# Shaping a helical minibinder against a DjlA domain protein

A phenylalanine stands out at this site on the target, a co-chaperone DjlA N-terminal domain-containing protein from Gammaproteobacteria. Its ring lies beside a loop, on a surface that mixes hydrophobic and charged side chains. Every structure and binding outcome described here is computed rather than measured.

Target sequence: MKLLNKLFPKLNDEVSNDNSSDIDQLQMATCILLIEVSKSDDDFDIQEQDKIKDLVKKKFNIPQDKIDSIFMYCNKEHDSMTSLYDWTEVINKECNYEQKCMIIGFMWDIAFTDSKIDKYEDFTIRKVADLIYVKHMDFIALKNDRAT

Starting binder sequence: SEREDFIERLREIAEELAKQDTESAEYLRVVIQSVRKALSNEDALEFILASTLLDVEEALEYMEERGDASPEVVELFEELREFFIEKLRERQQ

In silico complex, binder last:
Amino acid sequence: MKLLNKLFPKLNDEVSNDNSSDIDQLQMATCILLIEVSKSDDDFDIQEQDKIKDLVKKKFNIPQDKIDSIFMYCNKEHDSMTSLYDWTEVINKECNYEQKCMIIGFMWDIAFTDSKIDKYEDFTIRKVADLIYVKHMDFIALKNDRAT
Amino acid sequence: SEREDFIERLREIAEELAKQDTESAEYLRVVIQSVRKALSNEDALEFILASTLLDVEEALEYMEERGDASPEVVELFEELREFFIEKLRERQQ
Repeated sequence: MKLLNKLFPKLNDEVSNDNSSDIDQLQMATCILLIEVSKSDDDFDIQEQDKIKDLVKKKFNIPQDKIDSIFMYCNKEHDSMTSLYDWTEVINKECNYEQKCMIIGFMWDIAFTDSKIDKYEDFTIRKVADLIYVKHMDFIALKNDRAT
Repeated sequence: SEREDFIERLREIAEELAKQDTESAEYLRVVIQSVRKALSNEDALEFILASTLLDVEEALEYMEERGDASPEVVELFEELREFFIEKLRERQQ
């Protein structure tokens, strides 16, 4: 896939330097989609950025000294992207179904903890779920678990 | 009340769906859970109403494509769609 090689140019060359598990593509795609949900409004402040970092760090067990650089890279890639397709295509290629559901769950976690949640965040999460083939049942169940 | 009527009808349909061991029945029960949460809170935020409306609309499309839902279930979901549309209009005025 030519877009994948463009989006992840250093993964093939730098895998030997990172002895940890090779989930960088999943980490990056997840982070970028969380940024997209949070940026559905134009107010993307430091508190929102820290929430995304904490979620990604905890879920992927990322060292503190790596999370800031991963987030910075993801934020730059998000700023330059023109559609979600590049990242949903990565997710479809690299993730199994349980990992896809985990990503949708993270997007709901952001949406329900962000004071700026609105109908655009729901549209974004629903569109991503369709693009990565998460069943409507599972998408709604993930929402129901977080809506008290 | 209208909400209490919907909740009772949804409860009955969920009980009938629980007797079925199909992916369609499981999906519709999850949608019903979403709808009941929204109905139980008269002060539900606008985004919850909009999200629930989308769930109802997707369920209606799902039932139309498969053609296996009873007319009673389809009619209830059509009434729910109109109910949530009206509640969204009230929030936006």

The binder has 93 residues, so every residue numbered above 100 below belongs to the target. On binder helix 3, Phe47 and Ile48 rest against that phenylalanine, Phe112, while Asp55 and Glu58 form salt bridges with Arg126. On helix 2, Val30 covers Met137, Ile140 and Ala141. This design is the first running best.

## L54A/E58M

Carrying L54A/E58M, the binder is predicted to bind better than the start. On helix 3, Ala54 keeps the leucine's contact with Arg126 but lets go of Asp122. Met58 lies against Arg126 and His136, giving up the glutamate's salt bridge and hydrogen bond, and Ala50 now meets Lys119. A smaller residue at 54 may help the helix settle, though the contacts do not clearly explain the gain. Both mutations are carried forward.

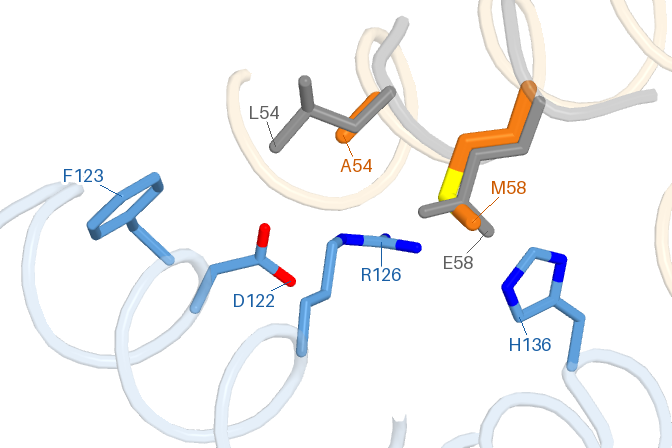
L54A and E58M near target Asp122, Phe123, Arg126 and His136, with old side chains gray, new ones orange and target residues blue. Each close-up shows one of several predicted models, with close polar atoms joined by dashes; only those that persist from model to model count as bonds in the text.

## I48Y/A54L/M58I

Predicted binding strength for the I48Y/A54L/M58I variant is far higher than for the running best. Where Ile48 touched only Phe112, Tyr48 also reaches Ile117. Leu54 contacts Asp122 in place of Arg126, and Ile58 keeps the methionine's partners. A broad aromatic ring plausibly covers the hydrophobic pair better, although the three mutations cannot be separated here. This variant becomes the running best.

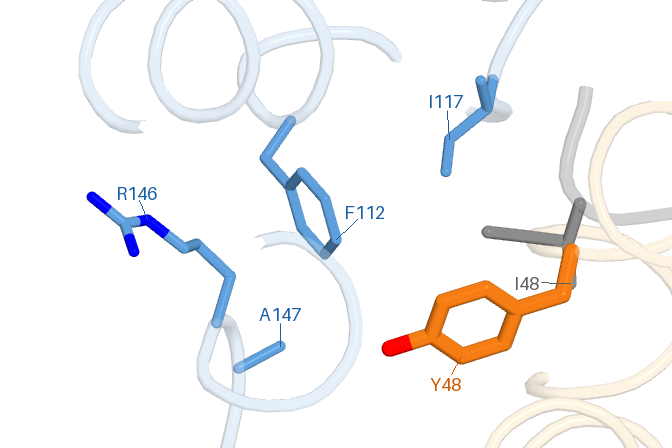
I48Y beside target Phe112, Ile117, Arg146 and Ala147.

## Q33N/F47M/D55L

Following Q33N/F47M/D55L, the target is expected to be bound far worse than by the running best. No reliable complex emerges, so only the old contacts offer clues. Gln33 lay against Asn144, Phe47 fitted against Phe112 and the loop from Ser115 to Ile117, and Asp55 paired with Arg126 and Lys143. Methionine lacks the flat ring and leucine cannot form salt bridges, so either could contribute. The variant is set aside.

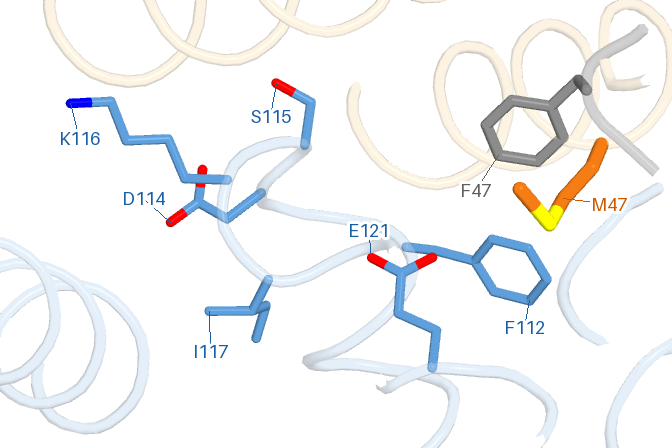
F47M beside target Phe112 and the loop from Asp114 to Ile117.

## V31L/F47G

The sequence containing V31L/F47G is modelled as binding much more loosely than the running best. Gly47 retains the backbone hydrogen bond to Ile117, but all the ring's packing disappears. On helix 2, Leu31 only grazes the target, as valine did. The missing ring is the likelier cause, which would mean the backbone bond alone is not enough. Neither mutation is kept.

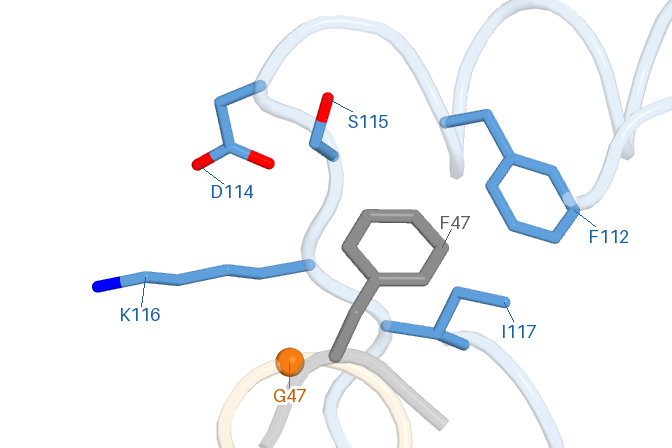
F47G with target Phe112, Ser115, Lys116 and Ile117.

## E23N/Y48R/D55A

Consider E23N/Y48R/D55A, which greatly worsens predicted binding and leaves the binder's placement uncertain. Glu23 on helix 2 had only brushed Lys135, so suspicion falls on the other two mutations. Arginine brings a charge to a position that faced hydrophobic Phe112 and Ile117, and alanine cannot make the salt bridges of Asp55. The running best stands.

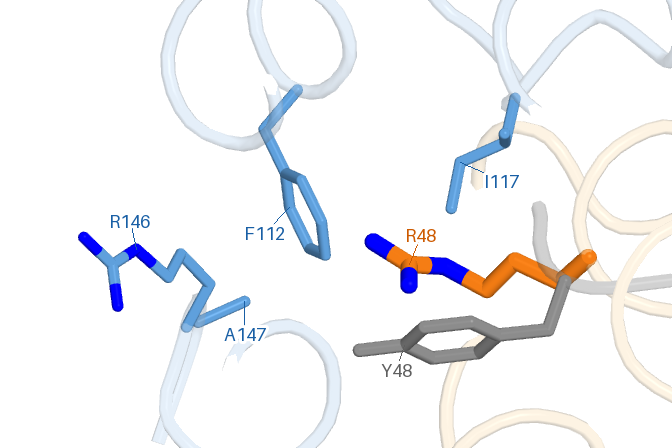
Y48R, overlaid on the earlier design's pose, near target Phe112 and Ile117.

## E23Q/F47H/Y48L

When E23Q/F47H/Y48L is introduced, the computed complex is far weaker, with no dependable binding geometry. Besides altering peripheral Glu23, this variant replaces both rings that met Phe112 and Ile117. Histidine is smaller and more polar than phenylalanine, and leucine lacks tyrosine's reach, so together they may cover the patch poorly. The mutations are dropped.

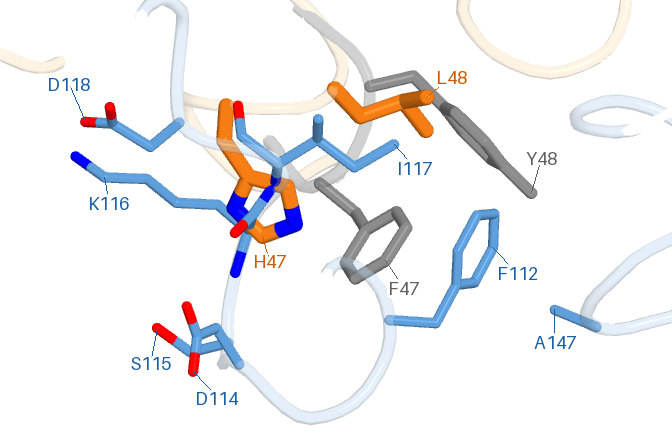
F47H and Y48L, overlaid on the earlier design's pose, near target Phe112 and the loop from Asp114 to Asp118.

## F47G/Y48I

Carrying F47G/Y48I, the binder is severely impaired in predicted binding relative to the running best. Ile48 still contacts Phe112 and Ile117, but Gly47 merely skims the loop, and its backbone bond to Ile117 is gone. Ala50 and Ser51 lose loop contacts too, suggesting that this stretch of helix 3 sits differently. Nothing is carried forward.

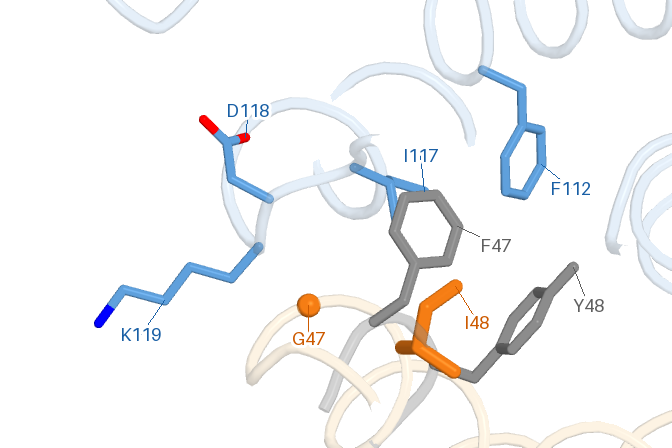
F47G and Y48I, with the old binder overlaid on the new pose, near target Phe112, Ile117, Asp118 and Lys119.

## L54A/I58E

Computed binding strength for the L54A/I58E variant is higher than for the running best. Where isoleucine offered only packing, Glu58 restores the salt bridge to Arg126 and the hydrogen bond to His136. Ala54 trades leucine's packing against Asp122 for glancing contacts.

It is tempting to credit the salt bridge, but the first variant improved while losing it. Both gains include L54A, which hints that a small residue suits that position, though it is never tested alone. This variant becomes the running best.

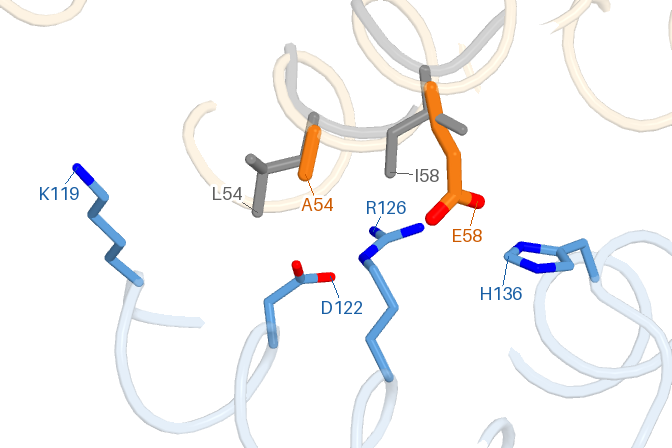
L54A and I58E among target Lys119, Asp122, Arg126 and His136.

## Y48F/V73A

Following Y48F/V73A, the target is predicted to be bound far worse. In the running best, Tyr48 reaches Phe112, Ile117, Lys143 and Thr148, whereas Phe48 meets Phe112 and Ala147. Its neighbour Phe47 also loses Ser115 and Lys116. The hydroxyl may help position the rings. However, Val73 on helix 4, despite making no steady target contact, could support the binder's own fold. Neither mutation is retained.

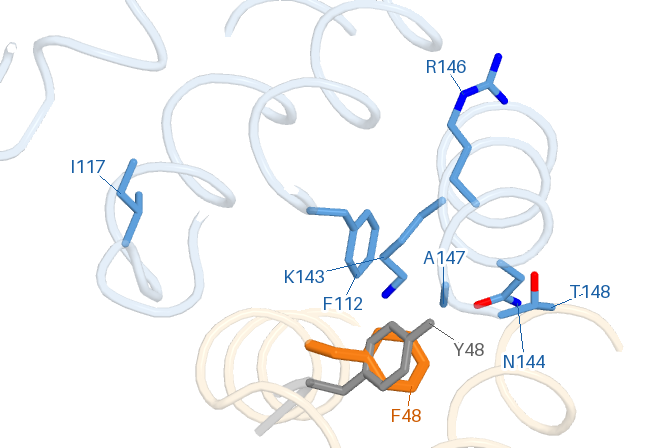
Y48F with target Phe112, Ile117, Lys143, Ala147 and Thr148.

## E26D/E58S

The sequence containing E26D/E58S is expected to bind much more loosely than the running best. Both side chains get shorter. Asp26 on helix 2 scarcely reaches Met137, on which glutamate rested, and Ser58 loses the bonds to Arg126 and His136. Since methionine and isoleucine at 58 appeared in improved variants, lost reach may matter more than lost charge. The running best is unchanged.

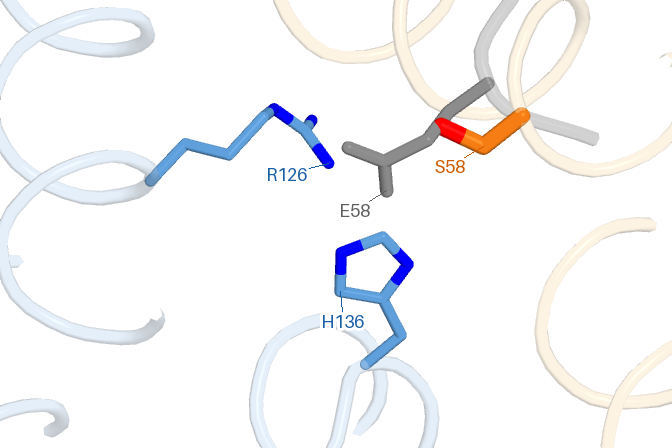
E58S opposite target Arg126 and His136.

## V31A/S34L

Consider V31A/S34L, which sharply worsens modelled binding and yields no trustworthy complex. On helix 2, Val31 had little contact with Ile140, while Ser34 hydrogen-bonded to Lys143. Leucine cannot make that bond and may crowd the interface, and alanine at 31 might loosen the binder's internal packing. Both are discarded.

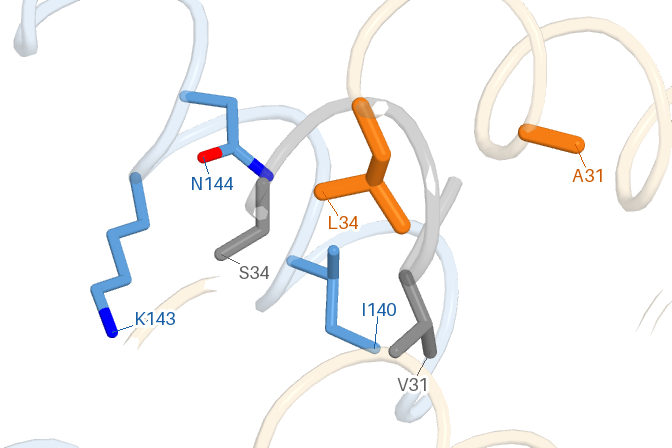
V31A and S34L near target Ile140, Lys143 and Asn144.

## V30A/E46Q

When V30A/E46Q is introduced, the predicted complex is about as tight as that of the running best. Ala30 loses Ala141 but keeps Met137, Ile140 and the backbone hydrogen bond to Asn144. Tyr27 and Ser34 gain contact with Ile140, perhaps compensating. Position 46 only brushes Lys116, whether charged or neutral. The running best stays in place.

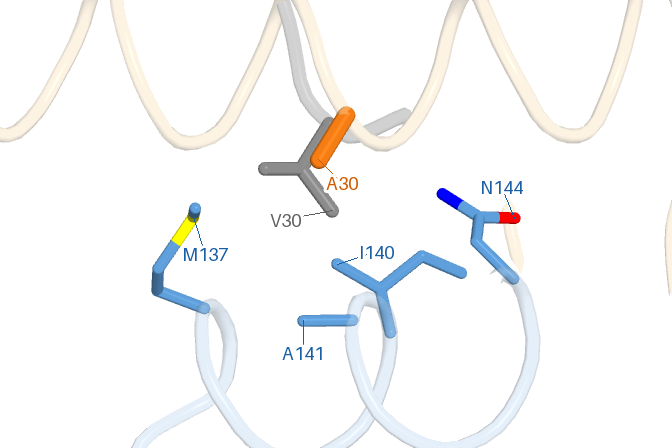
V30A against target Met137, Ile140, Ala141 and Asn144.

## R3E/F47G

Carrying R3E/F47G, the binder is predicted to bind less well than the running best. Position 3, on helix 1, has no steady target contact before or after. Gly47 gives up the ring's packing and the backbone bond to Ile117, and Tyr48 comes off Phe112. One ring may therefore help seat the other, although the charge reversal could also affect the result. The variant is not kept.

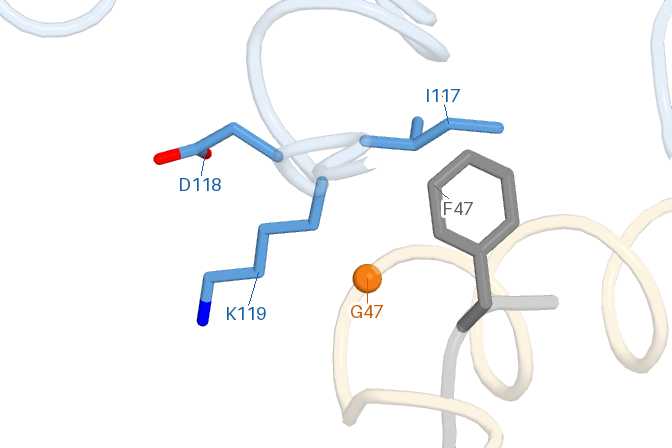
F47G, with the old binder overlaid on the new pose, near target Ile117, Asp118 and Lys119.

## F47H/Y48D

Modelled binding strength for the F47H/Y48D variant is far lower than for the running best. His47 preserves most of the phenylalanine's contacts, including the backbone bond, but Asp48 hardly reaches Phe112 or Ile117. A short, charged side chain is probably a poor match for this hydrophobic patch, and histidine may gain less from the contacts it keeps. Both mutations are dropped.

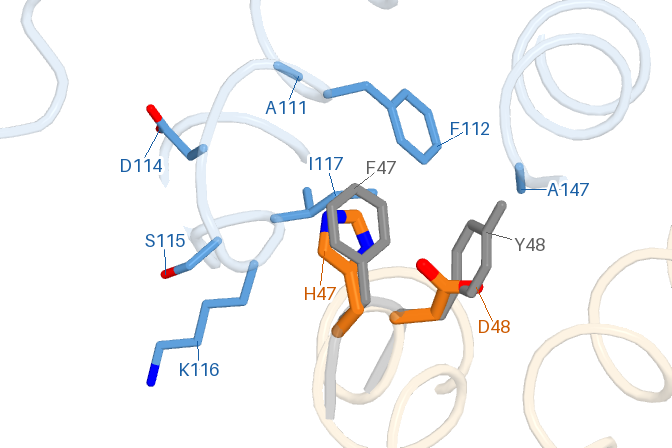
F47H and Y48D near target Phe112, Ala147 and the loop from Asp114 to Ile117.

## Q33W/A50Q

Following Q33W/A50Q, the target is expected to be bound far worse, and the binder cannot be placed with confidence. Gln33 had lightly touched Asn144, and Ala50 sat against Lys119. Both replacements are larger, so crowding is plausible, but there are no reliable new contacts to confirm it. The running best holds.

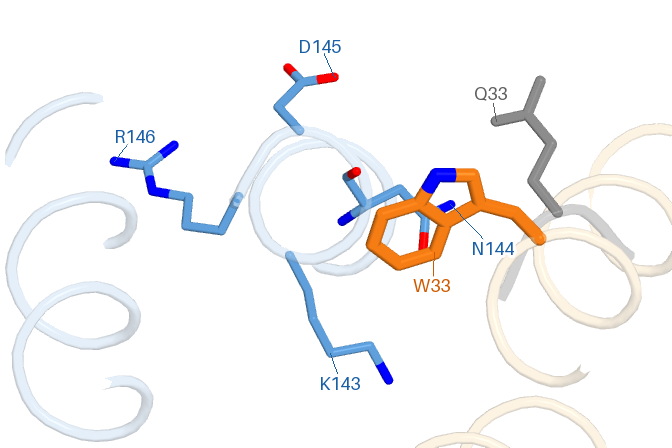
Q33W, overlaid on the earlier design's pose, near target Lys143, Asn144, Asp145 and Arg146.

## F47N/Y48I

The sequence containing F47N/Y48I is predicted to bind far more loosely, with no convincing docked arrangement. The two rings had spanned Phe112, the adjoining loop, Lys143 and Thr148. A small polar asparagine and a branched isoleucine probably cannot cover the same surface. The variant is set aside.

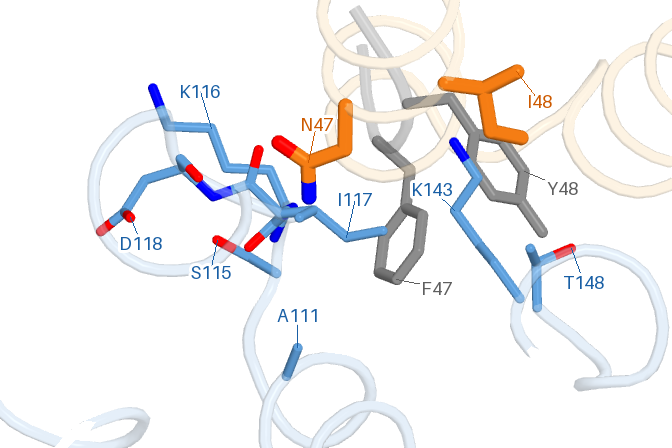
F47N and Y48I, overlaid on the earlier design's pose, near target Ser115, Lys116, Ile117, Lys143 and Thr148.

## The resulting design

The overall best is the L54A/I58E variant, which is predicted to bind far better than the start. Because position 58 returns to glutamate, its net mutations are just I48Y/L54A.

Final sequence: SEREDFIERLREIAEELAKQDTESAEYLRVVIQSVRKALSNEDALEFYLASTLADVEEALEYMEERGDASPEVVELFEELREFFIEKLRERQQ

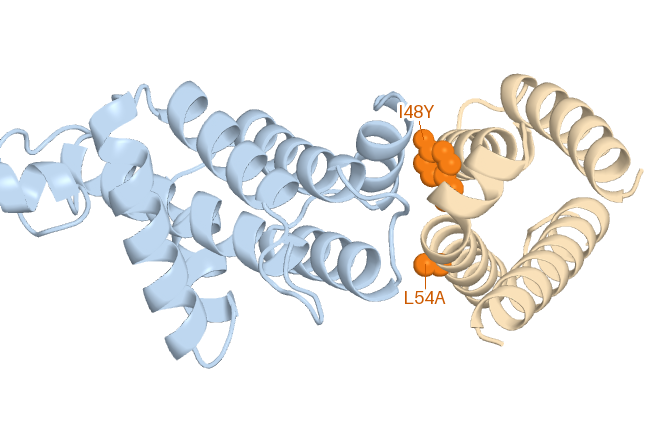
The whole final complex, with the target pale blue, the binder pale orange and the side chains changed by I48Y/L54A as orange spheres.

## What this target wants

The predictions favor adjacent aromatic residues on binder helix 3: Phe47 against target Phe112 and the Ser115 to Ile117 loop, and Tyr48 reaching from Phe112 and Ile117 toward Lys143. Further along, they favor small residues at 50 and 54, with Ser51 hydrogen-bonding to Asp122 and Lys143, and acidic Asp55 bridging Arg126 and Lys143. Position 58 appears to need enough length to meet Arg126 and His136, and glutamate adds polar bonds there.

On helix 2, the favored design rests Glu26, Tyr27 and a small hydrophobic residue at 30 on Met137, while Ser34 and Lys37 hydrogen-bond to the target near its C-terminus.

The predictions disfavor variants that remove the ring at 47, put a charge at 48, strip the acid from 55, shorten 26 and 58 together, or add bulk at 33, 34 and 50. Every variant changes several residues at once, so each preference for a single position remains an inference.